User: How can a nanobody grip a mostly helical surface where nonpolar side chains lie among lysines and glutamates? The target is a Fic family protein from Bacillota.

Target sequence: MRESLSLGACSKNVKESINEIIQQNVESVDAAIRLCLYCMRTQIFNDGNKRAAVIFANLYLISQGGGLIIIPEKEIPEFKRLLVAYCEKQIDEEIIAFMKMKCWKKL

Starting nanobody: EVQLLESGGGEVQPGGSLRLSCAASGFDFSRSYISWYRQAPGKQREWVSVIFLDGSTYYAESVKGRFTISRDNAKNTLYLQMSSLRAEDTAVYYCAKEKPGGYRPEEYYWGQGTLVTVKP

Here is the predicted structure of the unmutated complex.
């Protein structure tokens, strides 16, 4: 994936939100997951937003030596259900725990 | 051999409390995360809570604020303190550990379960 997915064209509010997520999370995996979910909820990448959000989060996580986030194919239905709950009801603990348990490959 | 044994279930009135225990053996408990799941009659097994190695805890929305997960590495035991119990909490409760390797995260070791019944 190209580094051309930069945030240079993003609004000031989006850049501030991303920086806050990074600064507020001590563990890189927690920051990466919240970056991923923020990008999906706000749809900042337009078409292909979910894939782009995962790639963006992984660029950050890899840069921190924190491993990889990969959503296994068999887990996709549950991930989508939890993402709806996150986006519509702002229930974040379930999807974050799910991603740490089922989607985080540690290095 | 990995073994997980739940205990502490029973009958309780609405608003009551119970503490579940999960005795673990056959692996390095201090280096594993362990989860609680439950299965109500006629329903699919659902996740309840997890505690990670760094001490962070997460809860399903339906139990948040009422249940507390904890662990005692010296006793190789996982706990679930349940309070303000409701009829919908009636279920068989299981502890679960992910199998080593990580390449098939859906494969877990499960305990036999302990029944919690909250009277209507």

Expert: It has to cover nonpolar surface while accommodating charges of both signs. All structures and outcomes here are computed predictions, not measurements. Numbering is sequential along each chain rather than by an antibody scheme, and mutations always refer to the binder.

User: What does Y108R do in CDR3?

Expert: The variant ranks far lower than the start. Y108 rests against target K102, whereas the arginine variant has no reliable placement. Bringing two positive charges together is a plausible cause.

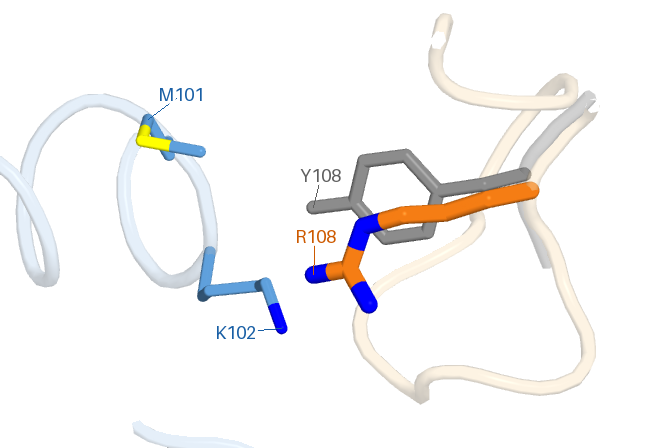
Y108R is overlaid on the starting pose near target M101 and K102, with the old side chain gray, the new one orange and target residues blue. Only one of the repeated predictions is pictured each time, with dashes for its possible hydrogen bonds; the discussion ignores those that don't recur across predictions.

User: And Y33E in CDR1?

Expert: The modelled interaction gets much weaker. Y33 lies against target M101 and hydrogen-bonds to its backbone. Glutamate gives no convincing complex, probably because a short, charged side chain covers methionine poorly.

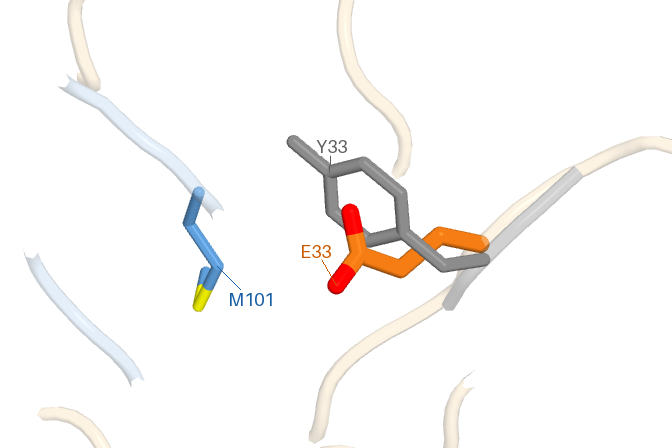
Y33E is overlaid on the starting pose beside target M101.

User: What about Y59K+E98M?

Expert: This pair ranks far lower. In CDR2, the backbone of Y59 hydrogen-bonds to target E93, while E98 in CDR3 only grazes target M101. The variant's placement is uncertain, and neither mutation can be blamed alone.

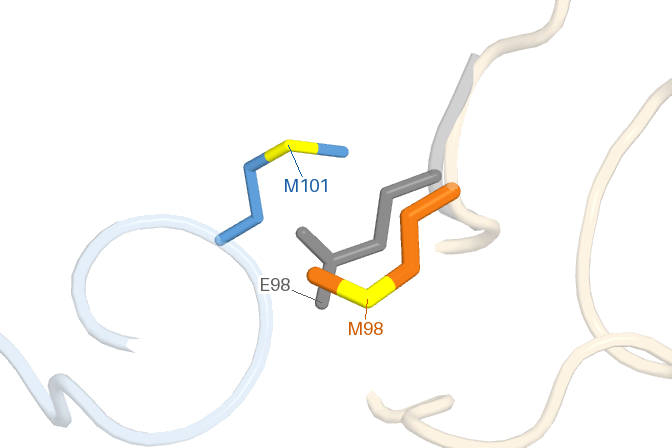
E98M appears on the starting pose near target M101.

User: How does D54G+Y58L fare in CDR2?

Expert: It falls far below the start. D54 sits near the like-charged target E27, and Y58 spreads across target E93, I96, A97 and K100. No dependable pose emerges, so any relief from removing the acid seems outweighed by losing the ring or loosening the loop.

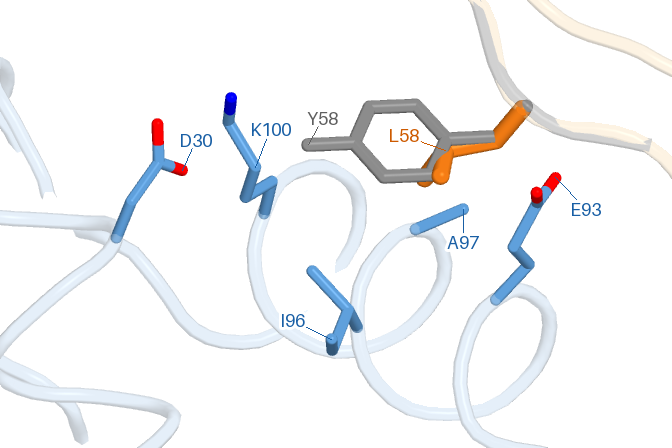
Y58L is set on the starting pose among target E93, I96, A97 and K100.

User: And Y58E alone?

Expert: Predicted binding weakens sharply. The broad tyrosine contact gives way to no settled arrangement. Glutamate presumably suits the target's nonpolar I96 and A97 poorly and may be repelled by its E93.

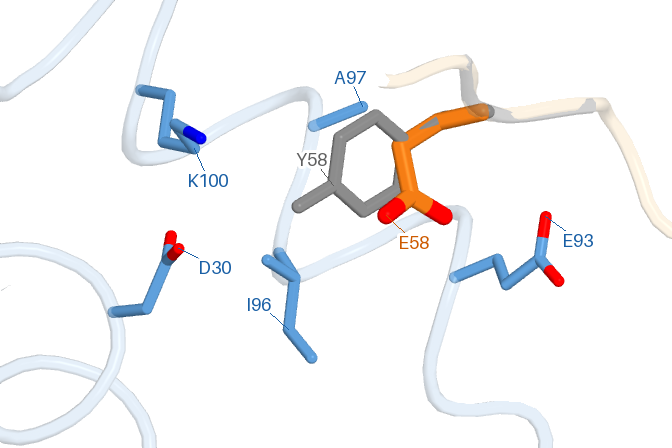
Y58E is overlaid on the starting pose by target E93, I96, A97 and K100.

User: What happens with E106A in CDR3?

Expert: The ranking drops steeply. E106 lies along target K74 and forms a salt bridge with it. Alanine cannot supply that charge pair, which may explain why the variant has no trustworthy pose.

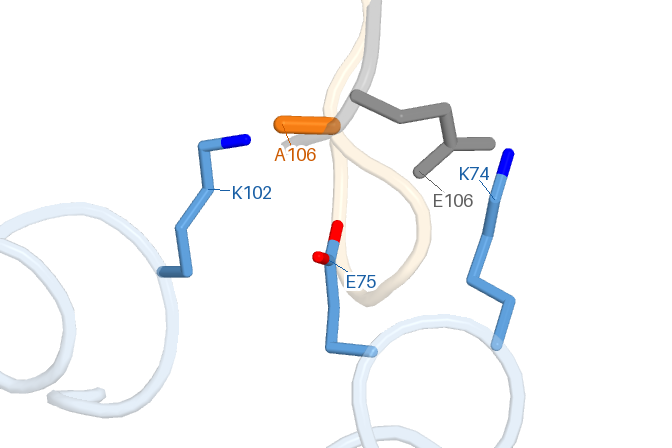
E106A is shown on the starting pose with target K74, E75 and K102.

User: What about Y108D?

Expert: The modelled interaction gets stronger, and this variant becomes the current lead. Tyrosine's packing against target K102 is replaced by a salt bridge. Together with the arginine result, this suggests that the lysine favors an acidic neighbor over a basic one.

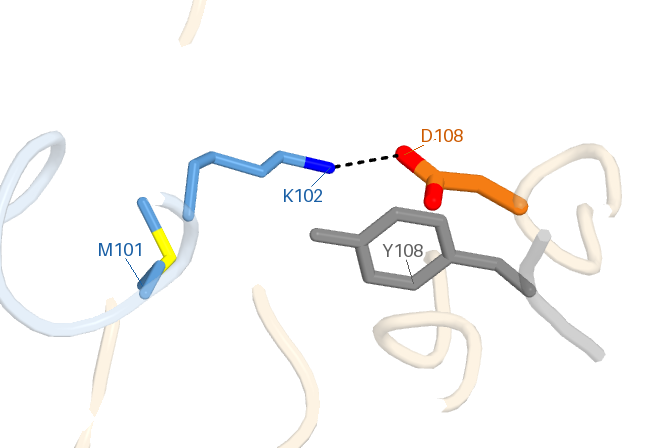
Y108D is shown beside target M101 and K102.

User: How does Y33M+Y58M compare with that lead?

Expert: It ranks much lower. The tyrosines cover target M101 and the helix from E93 to K100, and the double methionine variant cannot be placed reliably. Flexible nonpolar chains may be poor substitutes for flat rings with hydroxyls, though the two effects are not separated.

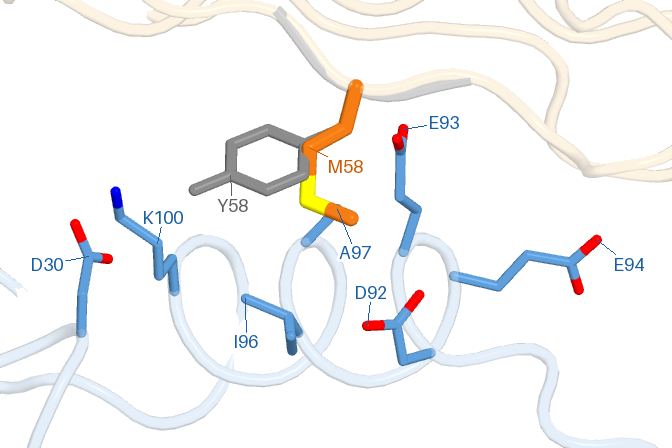
Y58M is overlaid on the lead's pose near target E93, I96, A97 and K100.

User: And R104Y+P105G in CDR3?

Expert: This ranks higher, so both mutations join Y108D in the current lead. Binder position 104 has no persistent contact before or after, and glycine gives up proline's glancing touch on target K74. The contacts do not explain the gain; altered loop flexibility or charge might.

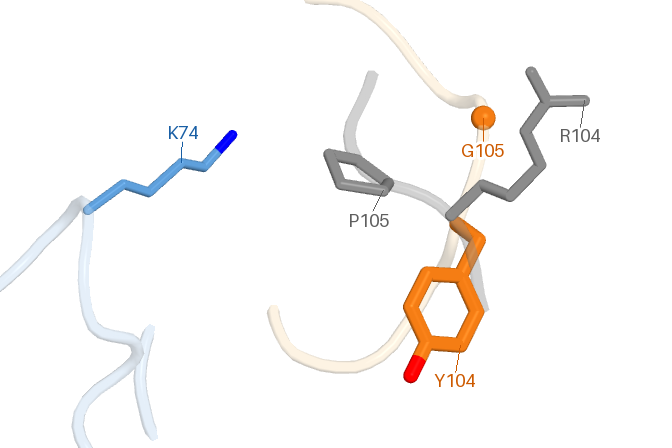
R104Y+P105G is shown with target K74.

User: What does Y104F+D108Y do?

Expert: It makes the modelled interaction much weaker. F104 gains packing against target I70, P72 and K105, and Y108 leans on target K102. However, the lead's salt bridges to that lysine, from binder D108 and E98, both disappear. The new packing apparently fails to compensate in this combination.

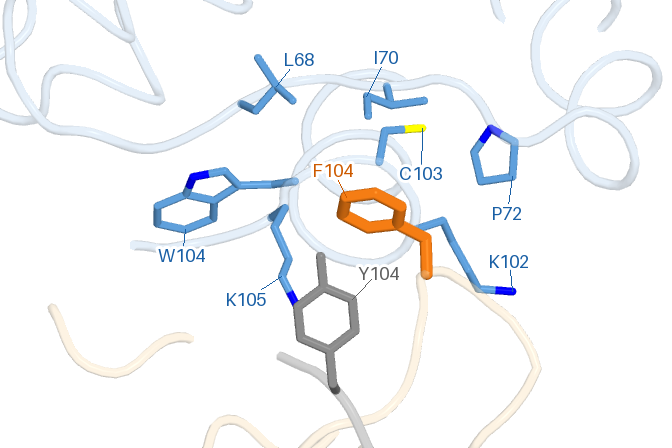
Y104F is shown near target I70, P72 and K105, with the earlier binder overlaid on the new pose.

User: What about V50Y+Y58V in CDR2?

Expert: The variant lands far below the current lead. V50 touches target M101 and Y58 spans the adjoining helix surface, but the variant has no clear pose. Tyrosine may crowd the first position while valine underfills the second.

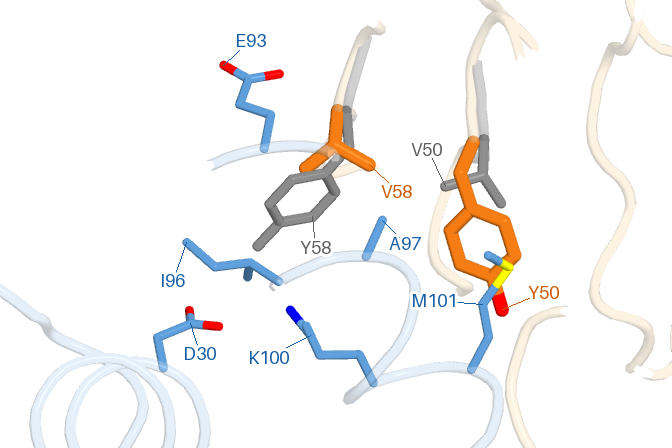
V50Y+Y58V is laid on the lead's pose by target I96, A97, K100 and M101.

User: And Y58L by itself?

Expert: Modelled binding is far weaker. The ring's contact with target E93, I96, A97 and K100 has no credible replacement. This isolates the leucine mutation and suggests that nonpolar character is insufficient without tyrosine's shape or hydroxyl.

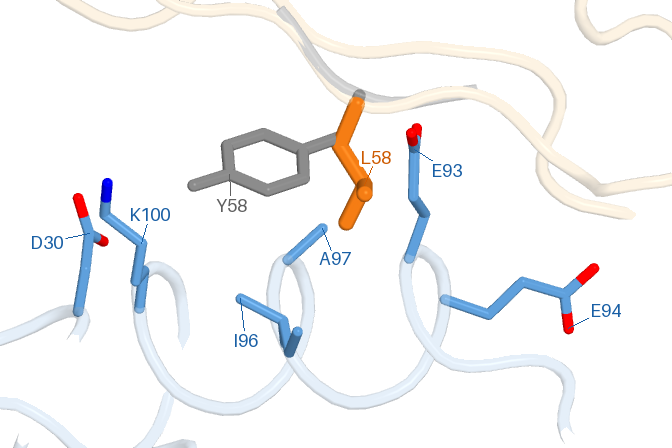
Y58L appears on the lead's pose beside target E93, I96, A97 and K100.

User: How does Y33V+V50I fare?

Expert: It ranks far lower. I50 keeps valine's contact with target M101, but V33 loses tyrosine's packing and hydrogen bond there. The bridge from binder D108 to target K102 also goes. The contacts point toward position 33, without clearing isoleucine.

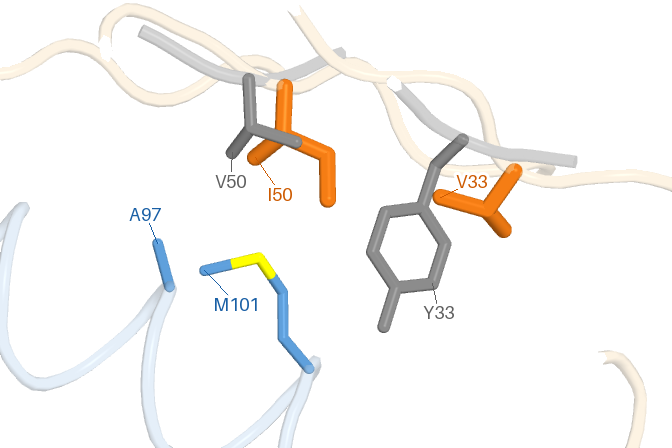
Y33V+V50I is shown with target A97 and M101.

User: What about Y58H+E98Q?

Expert: The predicted interaction weakens greatly. Histidine offers the target helix a smaller ring, and glutamine lacks the charge that E98 pairs with target K102. Either could matter, and the resulting pose is too uncertain to tell.

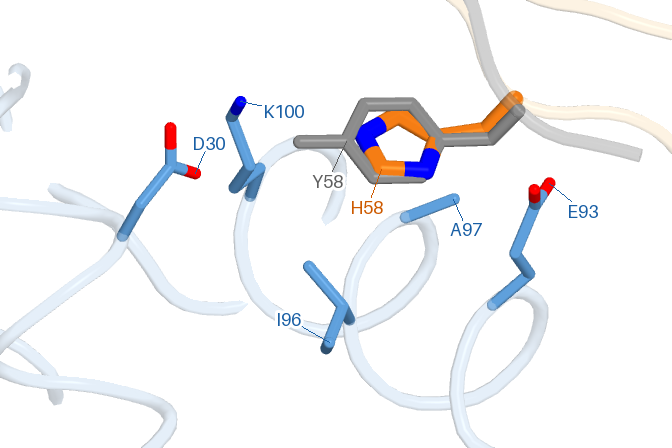
Y58H is shown among target E93, I96, A97 and K100.

User: And S35F in CDR1?

Expert: It ranks much lower than the current lead. Serine just brushes target M101, and phenylalanine yields no reliable complex. There is probably too little room for a ring.

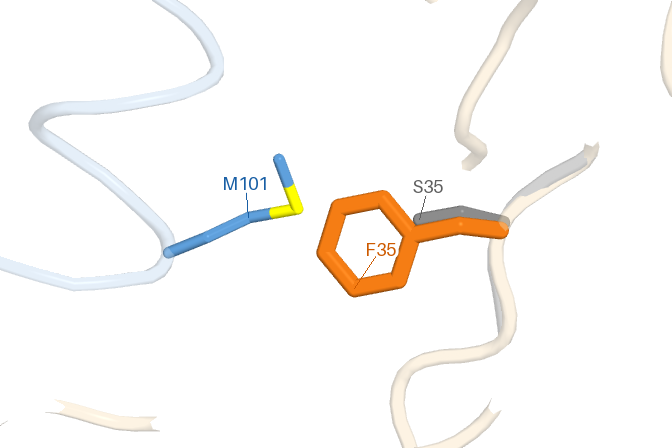
S35F is overlaid on the lead's pose next to target M101.

User: What happens with Y33E+E98R?

Expert: The modelled interaction gets far weaker, and the pose shifts. Binder E33 leaves target M101 to lie against target W104 and form a salt bridge with target K106. Binder R98 contacts both of those and hydrogen-bonds to the tryptophan's backbone, but brings its positive charge close to the lysine. Both bridges to target K102 are lost, and the new contacts seem a poor exchange.

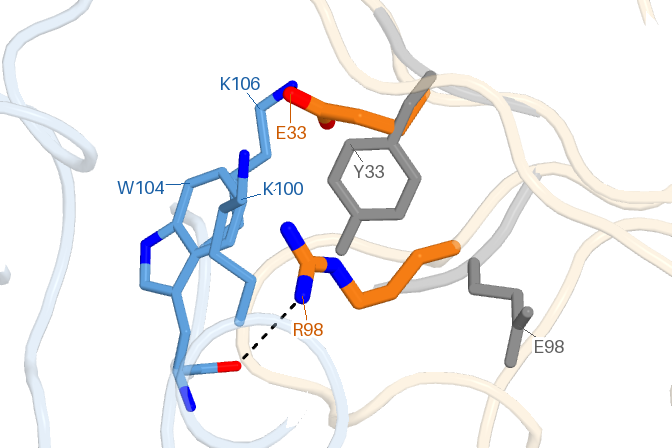
Y33E+E98R is shown near target K100, W104 and K106, with the earlier binder overlaid on the new pose.

User: How about L53P+D108Y?

Expert: This variant ranks higher and becomes the current lead. Neither leucine nor proline at CDR2 position 53 makes a lasting target contact. Y108 packs against target K102, whose bridges from binder D108 and E98 vanish. The contacts leave the gain unexplained, although proline might steady CDR2. Since Y104F+D108Y loses the same bridges, their loss alone is unlikely to explain that variant's fall.

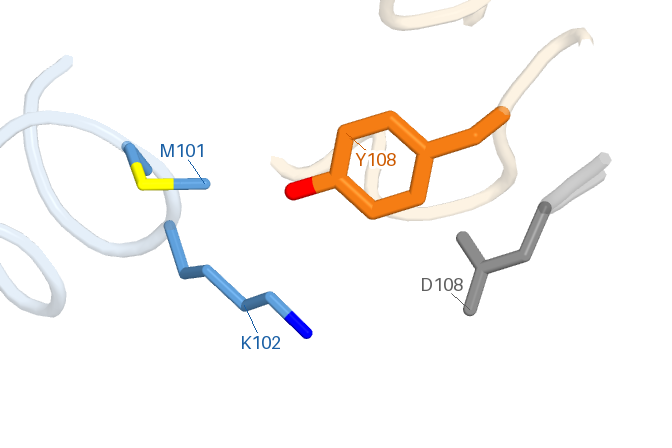
D108Y is shown beside target M101 and K102.

User: And F52Y+Y58V in CDR2?

Expert: The ranking falls a long way. F52 covers target K100 and M101, while Y58 now adds a hydrogen bond to target K100 to its helix packing. The variant has no dependable pose. Losing Y58 is a likely cause, but the added hydroxyl at position 52 is not tested alone.

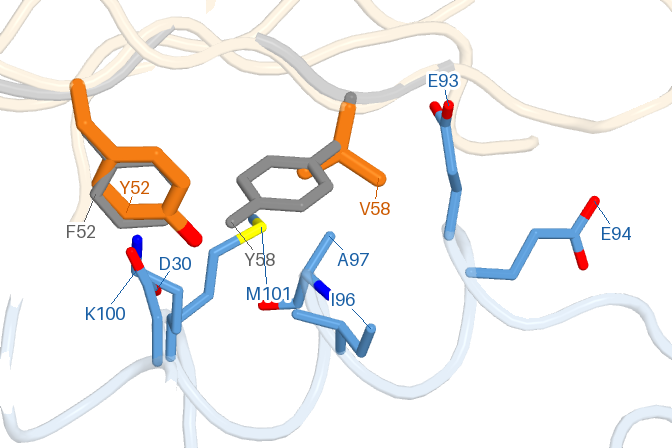
F52Y+Y58V is laid on the lead's pose near target I96, A97, K100 and M101.

User: Which design ranks highest overall?

Expert: The one carrying L53P+R104Y+P105G, with position 108 back at tyrosine. It ranks far above the start, and its interface is predicted with moderate confidence.

Its sequence: EVQLLESGGGEVQPGGSLRLSCAASGFDFSRSYISWYRQAPGKQREWVSVIFPDGSTYYAESVKGRFTISRDNAKNTLYLQMSSLRAEDTAVYYCAKEKPGGYYGEEYYWGQGTLVTVKP

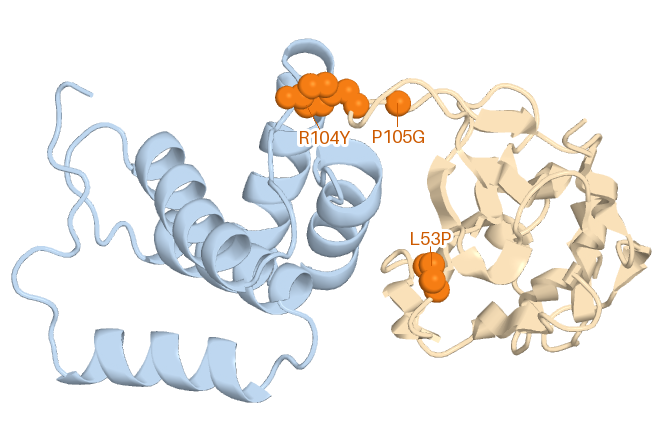
The whole complex shows the target in pale blue and the binder in pale orange, with L53P+R104Y+P105G marked as orange spheres.

User: What does this target want from a binder?

Expert: The predictions favor aromatic cover over the target helix from E93 to M101. Binder Y33, W47, V50 and F52 surround target M101, while Y58 spans target I96 and A97 and, like binder S56, hydrogen-bonds to target K100. Every variant replacing Y33 or Y58 ranks far lower. Small side chains appear preferable at binder position 35 and, less certainly, 50.

Around that patch, the models favor complementary charges, notably binder E106 against target K74. Binder K64 also pairs with target E93, and the backbones of binder Y59 and E61 hydrogen-bond to target E93 and E94, respectively. Binder position 108 can meet target K102 with aspartate or tyrosine, depending on the accompanying mutations. Binder P53, Y104 and G105 belong to favored combinations, and Y104 touches target P72 in the final model, but none earns individual credit.

The predictions argue against shrinking or charging the two central tyrosines, adding bulk beside target M101, removing the acid facing target K74, or placing arginine next to target K102.